Side-chain swaps at a nanobody interface with a Phenylobacterium N-acetyltransferase

The starting design is a 125-residue nanobody that sits against an N-acetyltransferase from Phenylobacterium sp., mainly through its CDR2 and CDR3 loops. All structures and outcomes here are computed, and none has been confirmed by experiment.

Target sequence: MVAPEPAAGQTVNAARVISANFTLTPLCLPDRQDLFDHLSDPETVAFMDIEPMADLAAADAMIGWANKLLASGGGLWWAIRDQDAAFVGTAGFAGLVRERGSRGEVSYNVVRSRWRRGVMAEVLPALLDYGFGMLGLRRIEATVTPGNLASAALLERFGFQREATLRDHAFWKGRYWDQWLYARLAP

Starting design: QVQLQESGGGLVQAGGSLRLSCAASGHTLSTYPMGWFRQAPGKEREFVGAIGRKGSVTSYADSVKDRFTISRDNAKNTVYLEMNNLKPEDTAVYYCAARGRRRGPVYNPESLEYWGQGTQVTVSS

This is the structural model for those sequences.
């Protein structure tokens, strides 16, 4: 028995994003080992609001969260792979708002071995094309932990403006953290 | 006055392939995301797939994923729908549509301002 397909416009459909050197596909269970290897590295998550992953169960939980995000229409989360199918990170949209507003939050993270090699400089414009074009968002937001100057510079390069410091916005690693709120509006 | 014209429809046997084209006049398609929709007799119009303005982002309905491919040639002001491994349930009138100045997700027909007249695709068993 096959479940009925949802009516058009009621869910976020899976999307594939292709840039010159990278392919983004929805995060799925075969990504679990790569995801764990990536997010268990303390240096990688130093500015992220998560603890380093302790085991594969943590990776499975993130994949489950990504599946629920897609099914609920709240967003979409991708694995990023290069032309040799090597895992290079994740990116996505979450927190989609469609009533009394049209916005979502973009997030991304890159494996440490690929930092400062232009991954997000190539990928972020494609994510913006997805958010503004395919989703039709009016506003895309990003939060950056203060001190993550690379992410702040990247966002500013692609037209985001810092609108606020959100005091004690996140709790992780035993303390509260401020977050810089960046946003970019559709043209 | 964007005008969209689909072409390439016809009769094809199950398992076969067909390529639809959507040519635009009166405006440059490169400024809009584009979508493909279909409507079978007695059914509501449903989303098939969409492509971003530069062609690097695509999305497909689950029922056609991995069988259909959308591409665009902005120099020719044309969007394509390559349909492979066709099934009788793919029988429908196929429409292309462009965002225009509307907002919202491209898979929602209300988000698309300009529509073509449609082209019939019939898949026989």
């Amino acid at each position: 028995m096959v479940a009925p397909e949802p009516a058009a416009g009621q869910t976020v459909n899976a999307a594939r994003v292709i840039s010159a050197n990278f392919t983004l596909t929805p995060l799925c269970l075969p990504d679990r080992q790569d995801l764990f290897d990536h997010l268990s590295d303390p240096e990688t998550v130093a500015f992220m609001d998560i603890e380093p992953m302790a085991d594969l169960a943590a990776a499975d939980a993130m994949i489950g969260w990504a599946n629920k995000l897609l099914a609920s229409g709240g967003g979409l989360w991708w694995a990023i792979r290069d032309q040799d199918a090597a895992f290079v990170g994740t990116a996505g949209f979450a927190g989609l708002v469609r009533e009394r507003g049209s916005r979502g939050e973009v997030s991304y993270n890159v494996v440490r071995s690929r930092w400062r090699r232009g991954v997000m400089a190539e990928v972020l414009p494609a994510l913006l094309d997805y958010g503004f074009g395919m989703l039709g968002l009016r506003r895309i937001e990003a939060t950056v932990t203060p001190g993550n100057l690379a992410s702040a510079a990247l966002l500013e390069r692609f037209g985001f403006q810092r609108e606020a410091t959100l005091r004690d916005h996140a709790f992780w690693k035993g303390r509260y953290w401020d977050q810089w709120l960046y946003a970019r509006l559709a043209p | 006055q964007v005008q969209l014209q689909e072409s390439g429809g016809g009769l094809v046997q199950a398992g076969g392939s067909l390529r639809l084209s959507c040519a635009a006049s009166g405006h440059t398609l490169s400024t809009y995301p584009m979508g493909w929709f279909r409507q079978a007799p007695g059914k509501e119009r449903e989303f098939v797939g969409a492509i971003g303005r530069k062609g690097s982002v695509t999305s497909y309905a689950d029922s056609v994923k991995d069988r259909f491919t959308i591409s665009r040639d902005n120099a020719k002001n044309t969007v394509y729908l390559e349909m492979n491994n066709l099934k009788p349930e793919d029988t429908a009138v196929y429409y292309c549509a462009a965002r225009g100045r509307r907002r919202g997700p491209v898979y929602n027909p209300e988000s698309l301002e300009y529509w073509g007249q449609g082209t019939q695709v019939t898949v026989s068993s």

Numbering runs sequentially along each chain and follows no antibody scheme. In CDR2, binder S56 and T58 pair their backbones with target strand residues I18 and R16, while binder S59 meets target A14 and A15. Framework residue F47 rests against target N13. Binder P33, A50, V57, R99, P105 and V106 gather around the target helix that carries Y130, G133, M134 and L135, and binder Y107 reaches the target loop at T11 and V12.

Trial 1. P105L, V106A and Y107W alter a CDR3 stretch that touches target L135, M134, T11 and V12. The variant is predicted to bind far worse and is dropped. It cannot be placed reliably on the target, and the three swaps cannot be judged separately.

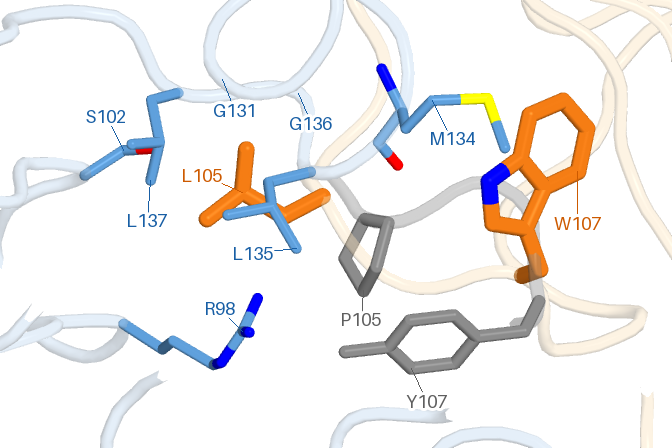
P105L and Y107W are laid onto the earlier pose near target M134 and L135, with old side chains gray, new ones orange and target residues blue. Dashes in these pictures mark polar contacts in a single prediction; some don't hold up in repeat predictions, and the text doesn't count them.

Trial 2. G52L adds a side chain to a CDR2 glycine that grazes target D129 and M134. Predicted affinity decreases sharply, and glycine stays. No dependable pose emerges, possibly because leucine is too bulky for the space beside the helix.

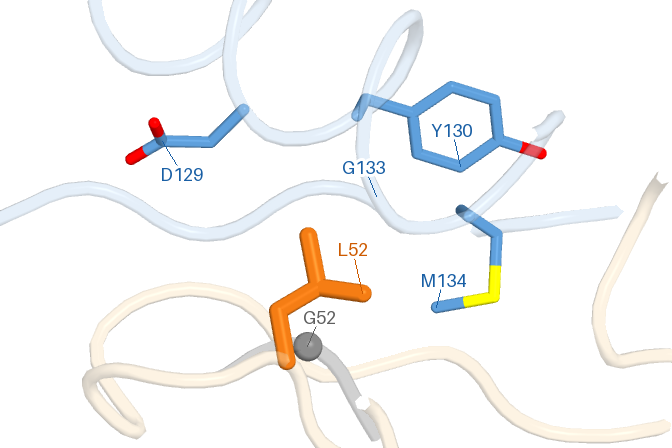
G52L is shown with target D129, Y130, G133 and M134.

Trial 3. A50G removes a CDR2 methyl group lying against target M134, and G104P replaces a CDR3 glycine that brushes target M134, L135 and G136. The pair is predicted to bind much worse and is discarded. Its placement is uncertain; lost packing or a constrained loop could each be responsible.

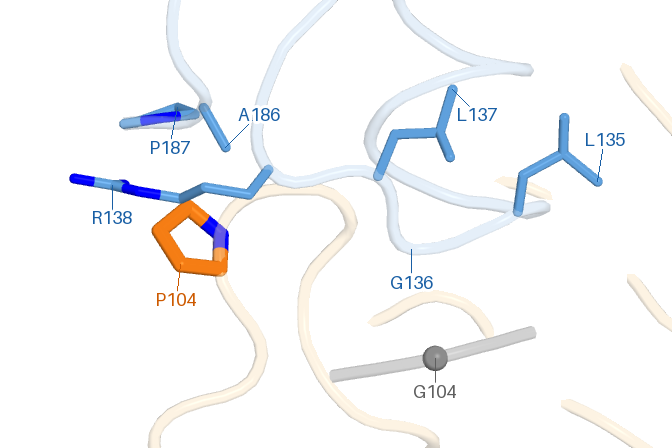
G104P is overlaid on the earlier pose beside target L135, G136 and R138.

Trial 4. T58D, G104N and P105W change, respectively, the backbone partner of target R16, the glycine near target G136 and the proline against target L135. A large decrease in predicted affinity follows, so the starting design remains. Without a trustworthy pose, contacts cannot explain the loss.

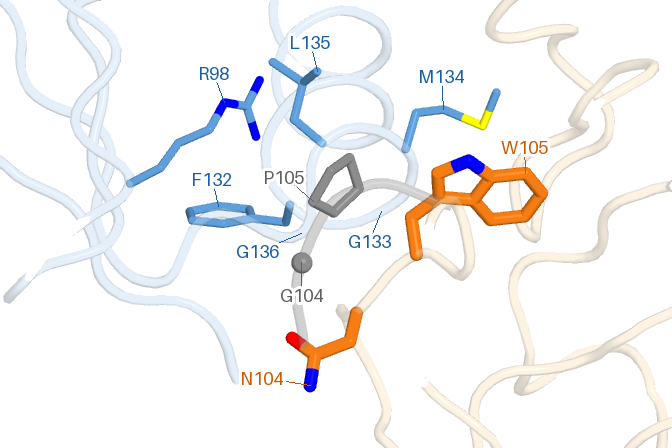
P105W and G104N are superimposed on the earlier pose near target R98, L135 and G136.

Trial 5. A50N and T58F replace the alanine against target M134 and the threonine paired with target R16. This variant is also predicted to bind far worse and is set aside. It finds no settled position. A polar amide may suit the methionine poorly, but the phenylalanine could equally be at fault.

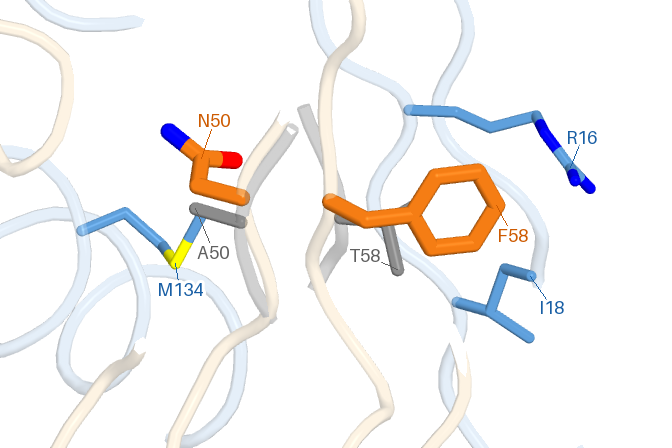
T58F and A50N appear with target R16, I18 and M134.

Trial 6. I51N puts a polar residue at a CDR2 position in only faint contact with target M134. Predicted affinity is essentially unchanged, and the swap is not retained. The asparagine is just as peripheral, which probably explains the tolerance. A salt bridge appears between binder R53 and target D129 without a net benefit.

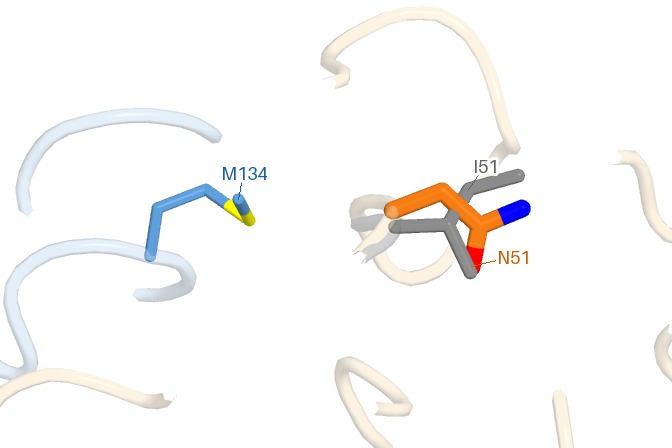
I51N is shown beside target M134.

Trial 7. R99V removes a CDR3 arginine that hydrogen bonds to the backbone of target G133. The design is predicted to bind worse, so arginine stays. Valine makes no consistent contact, and a new bond from binder R103 to the backbone of target P187 apparently fails to compensate. Carbonyls at the end of a helix often welcome a long, positive hydrogen bond donor, a role valine cannot fill.

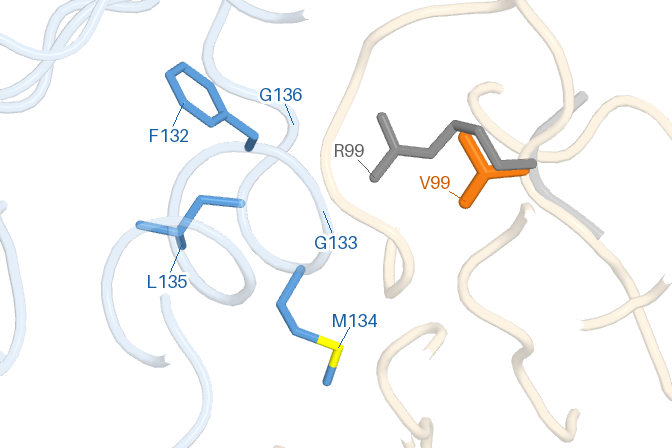
R99V is shown with target F132, G133 and M134.

Trial 8. P33Y replaces a CDR1 proline resting on target G133, and V57I enlarges a valine lying against target V17, Y130 and M134. Predicted affinity increases greatly, making this the best design so far. Binder Y33 hydrogen bonds to both the backbone and side chain of target D129 and lies across D129, G133 and M134, while binder I57 contacts target V17, D129 and Y130. Elsewhere, binder R53 forms a salt bridge with target D129, and binder S56 and S59 gain packing against target I18 and M134, respectively. Tyrosine plausibly suits this helix by offering both a flat ring and a hydroxyl, though neither swap is tested alone.

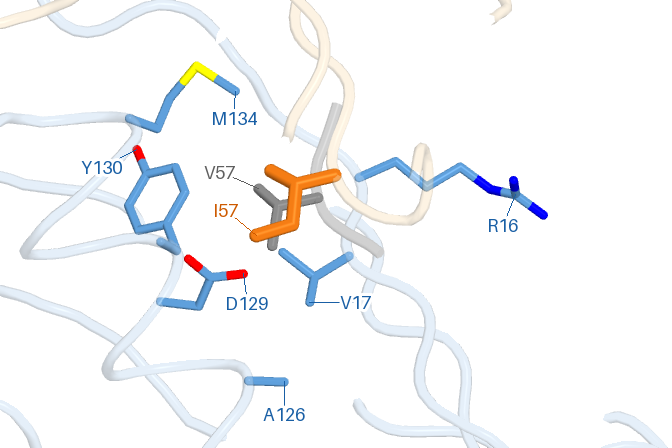
V57I is shown among target V17, D129, Y130 and M134.

Trial 9. S56R changes the serine that pairs with and leans on target I18, while R103P removes a CDR3 arginine close to the similarly charged target R138. The combination is predicted to bind worse and is not kept. Binder R56 preserves the serine's contacts, whereas P103 only skims target S102 and G136. Any relief of charge repulsion seems outweighed, perhaps because proline restricts the loop.

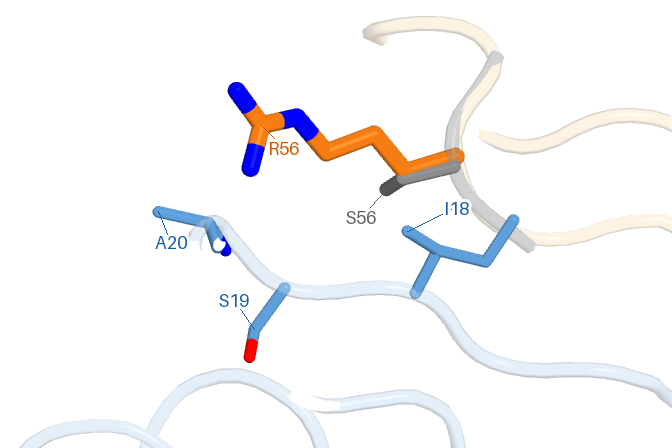
S56R appears beside target I18, S19 and A20.

Trial 10. S56R, beside target I18, now comes with V106I and Y107G. The old valine has backbone and packing contacts with target M134; the tyrosine covers target T11 and V12 and hydrogen bonds to target R98 and the T11 backbone. Predicted affinity increases, and all three swaps are carried forward. Binder R56 and I106 keep their predecessors' contacts, while G107 merely grazes target N13. Binder R99 gains a bond to the target M134 backbone and binder N108 meets target G9, although binder S59 and P105 lose their packing on target M134 and L135. Isoleucine may cover the methionine better, or glycine may let CDR3 resettle, but the contributions cannot be separated.

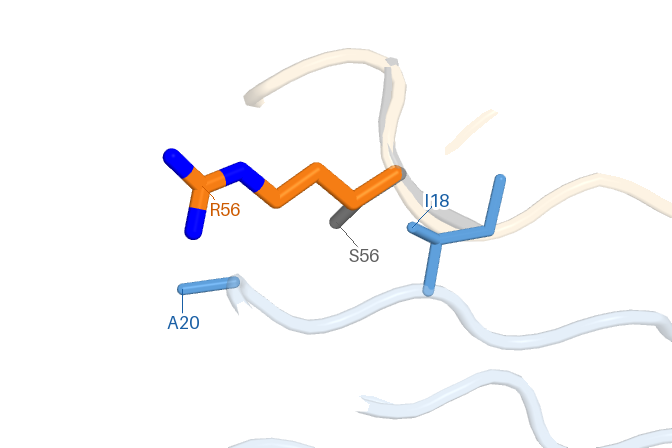
S56R is shown with target I18 and A20.

Trial 11. A50G trims the alanine against target M134, and G107E extends the glycine near target N13. The result is predicted to bind far worse than the best design so far and is rejected. Binder E107 rests on target N13 and bonds to its backbone, but binder G50 hardly reaches target M134. Both variants containing A50G fare badly, which suggests, without isolating it, that the methyl group matters.

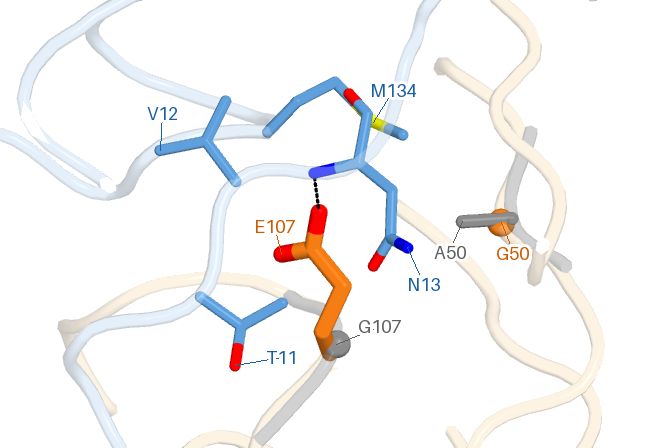
G107E and A50G appear with target T11, V12, N13 and M134.

Trial 12. R103V replaces the arginine that now lies against target R138 despite their shared charge. Predicted affinity decreases steeply, and arginine is retained. Valine only brushes target S102 and G136, and binder R99 loses its bond to the target M134 backbone. Arginines can stack together, so the packing or loop support provided here may outweigh the repulsion.

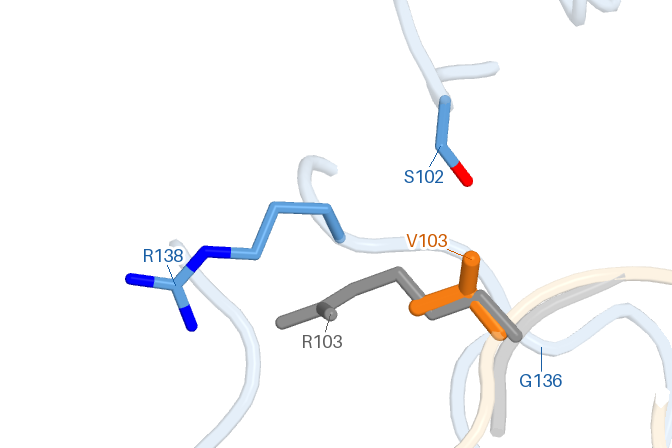
R103V is shown with target S102, G136 and R138.

Trial 13. T58D alters the backbone partner of target R16, and R103G removes the side chain against target R138. This pair is predicted to bind worse and is dropped. Binder D58 keeps the backbone bond and adds packing and a salt bridge with target R16. However, binder G103 scarcely meets target G136, and the bond from binder R99 to target M134 again disappears. Losing R103 is the likelier cause, given trial 12.

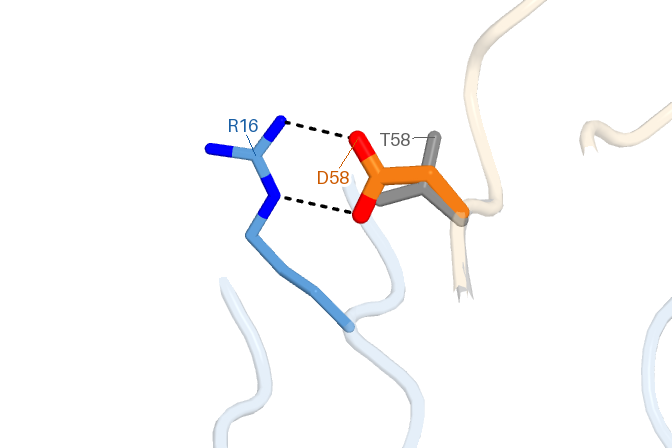
T58D appears beside target R16.

Trial 14. Y33A removes the tyrosine that bonds to target D129 and covers G133, while G52L enlarges the glycine near target M134. There is a large decrease in predicted affinity, and neither swap is kept. The complex has no reliable arrangement. Because G52L alone is already damaging in trial 2, the cost of losing tyrosine cannot be read from this result.

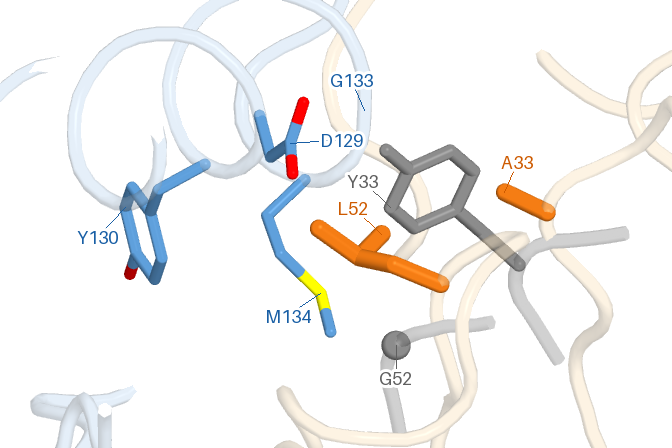
G52L and Y33A are shown with target D129, Y130, G133 and M134.

Trial 15. I106S replaces the isoleucine that lies against target M134 and pairs with its backbone. The variant is predicted to bind much worse, so isoleucine stays. No convincing pose remains. Serine could in principle make the same backbone bond, which points to a need for the hydrophobic side chain.

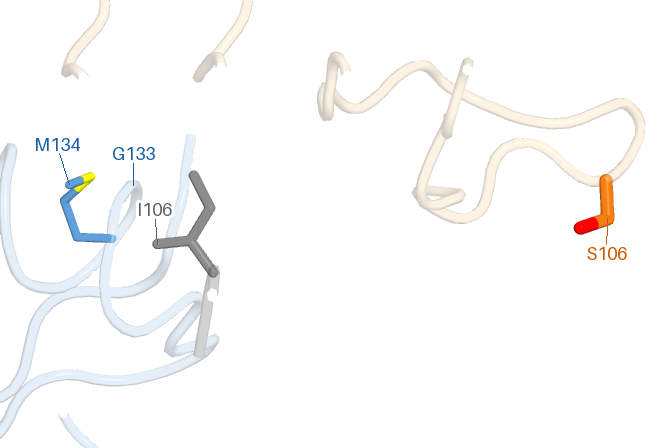
I106S is laid onto the earlier pose beside target G133 and M134.

Trial 16. P105Y changes a CDR3 proline that now rests against target R98. The design is predicted to bind better and becomes the best design so far. Binder Y105 lies against target T11, V12 and L135, hydrogen bonds to the side chain and backbone of target N13, and pairs its backbone with target L135. The gain probably comes from bridging the target's loop and helix while supplying a backbone NH that proline lacks. Leucine and tryptophan also have that NH, but their earlier variants carry other swaps, have a bulky residue at binder position 107 and offer no hydroxyl here.

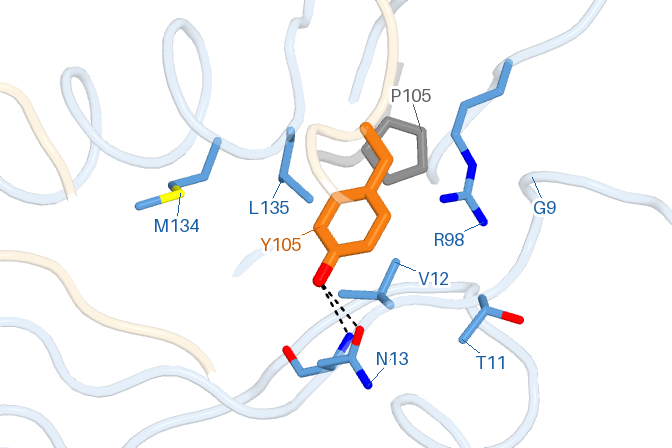
P105Y is shown among target T11, V12, N13, R98 and L135.

Trial 17. G52A adds a methyl group to the glycine that lightly touches target M134. Predicted affinity stays about level, and glycine is kept. Alanine makes only glancing contact with target D129 and M134, so it seems to fit without contributing much.

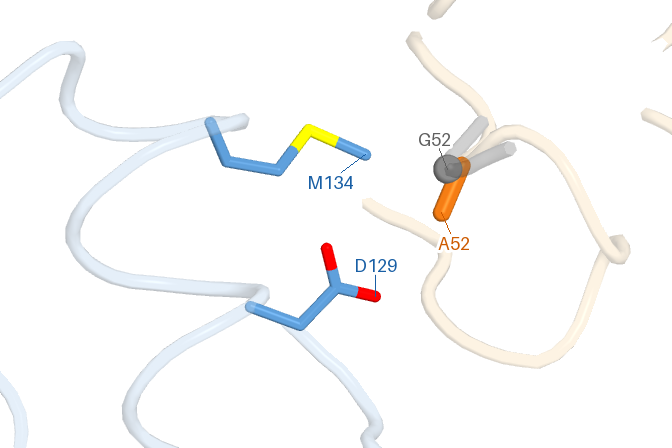
G52A appears with target D129 and M134.

Trial 18. G52L enlarges that same glycine, and S59L replaces a serine that bonds to the backbone of target A14 and touches A15. The variant is predicted to bind far worse and is discarded. Binder L52 presses on target D129, G133 and M134, binder L59 meets target M134, and the pose shifts. Binder Y33 and Y105 pick up target F132 and P6, respectively, but Y33 loses its bond to the target D129 backbone and its packing on M134, and binder F47 leaves target N13. The added bulk likely displaces the nanobody, and the missing serine hydroxyl may add to the cost.

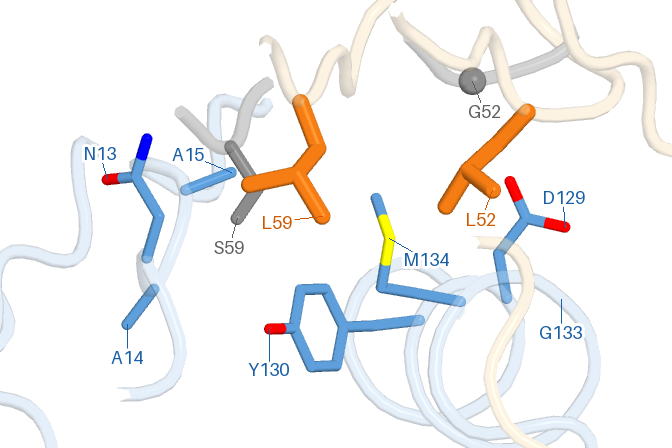
S59L and G52L are shown with target A14, A15, D129 and M134.

The best design overall comes from trial 16 and carries P33Y, S56R, V57I, P105Y, V106I and Y107G. It is predicted to bind far better than the starting design, and its interface is modelled with confidence.

Final design: QVQLQESGGGLVQAGGSLRLSCAASGHTLSTYYMGWFRQAPGKEREFVGAIGRKGRITSYADSVKDRFTISRDNAKNTVYLEMNNLKPEDTAVYYCAARGRRRGYIGNPESLEYWGQGTQVTVSS

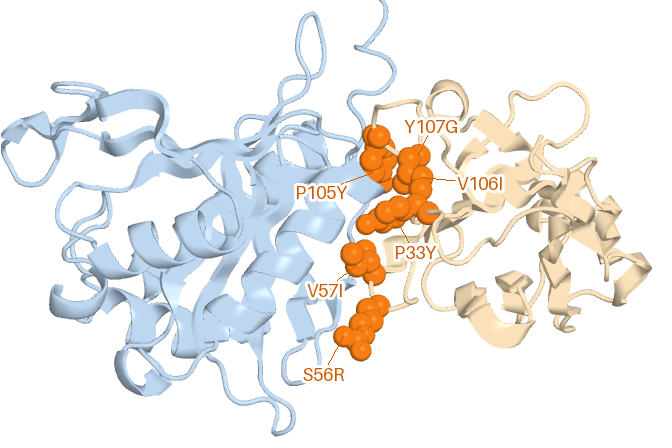
The final complex shows the target in pale blue and the binder in pale orange, with side chains that differ from the start as orange spheres.

The predictions favor a binder that surrounds the target helix from D129 to L135 while pairing with the target strand at R16 and I18. On the binder, this means tyrosine at 105 to link target N13 and L135, and a hydrophobic residue such as isoleucine at 106 against target M134. Tyrosine at 33 and isoleucine at 57 are favored as a pair around target D129. Arginine is preferred at binder position 99, where it reaches the target G133 backbone, and at 103, despite the nearby target R138. Binder positions 56 and 58 hold the strand chiefly through their backbones, and A50 and S59 appear worth keeping, although they are changed only alongside other swaps.

The predictions disfavor bulk at binder position 52, where glycine or alanine fits, as well as a small polar residue at 106 and shorter replacements for R99 or R103. New contacts, even salt bridges, do not assure higher predicted affinity, especially when existing contacts around the helix are given up.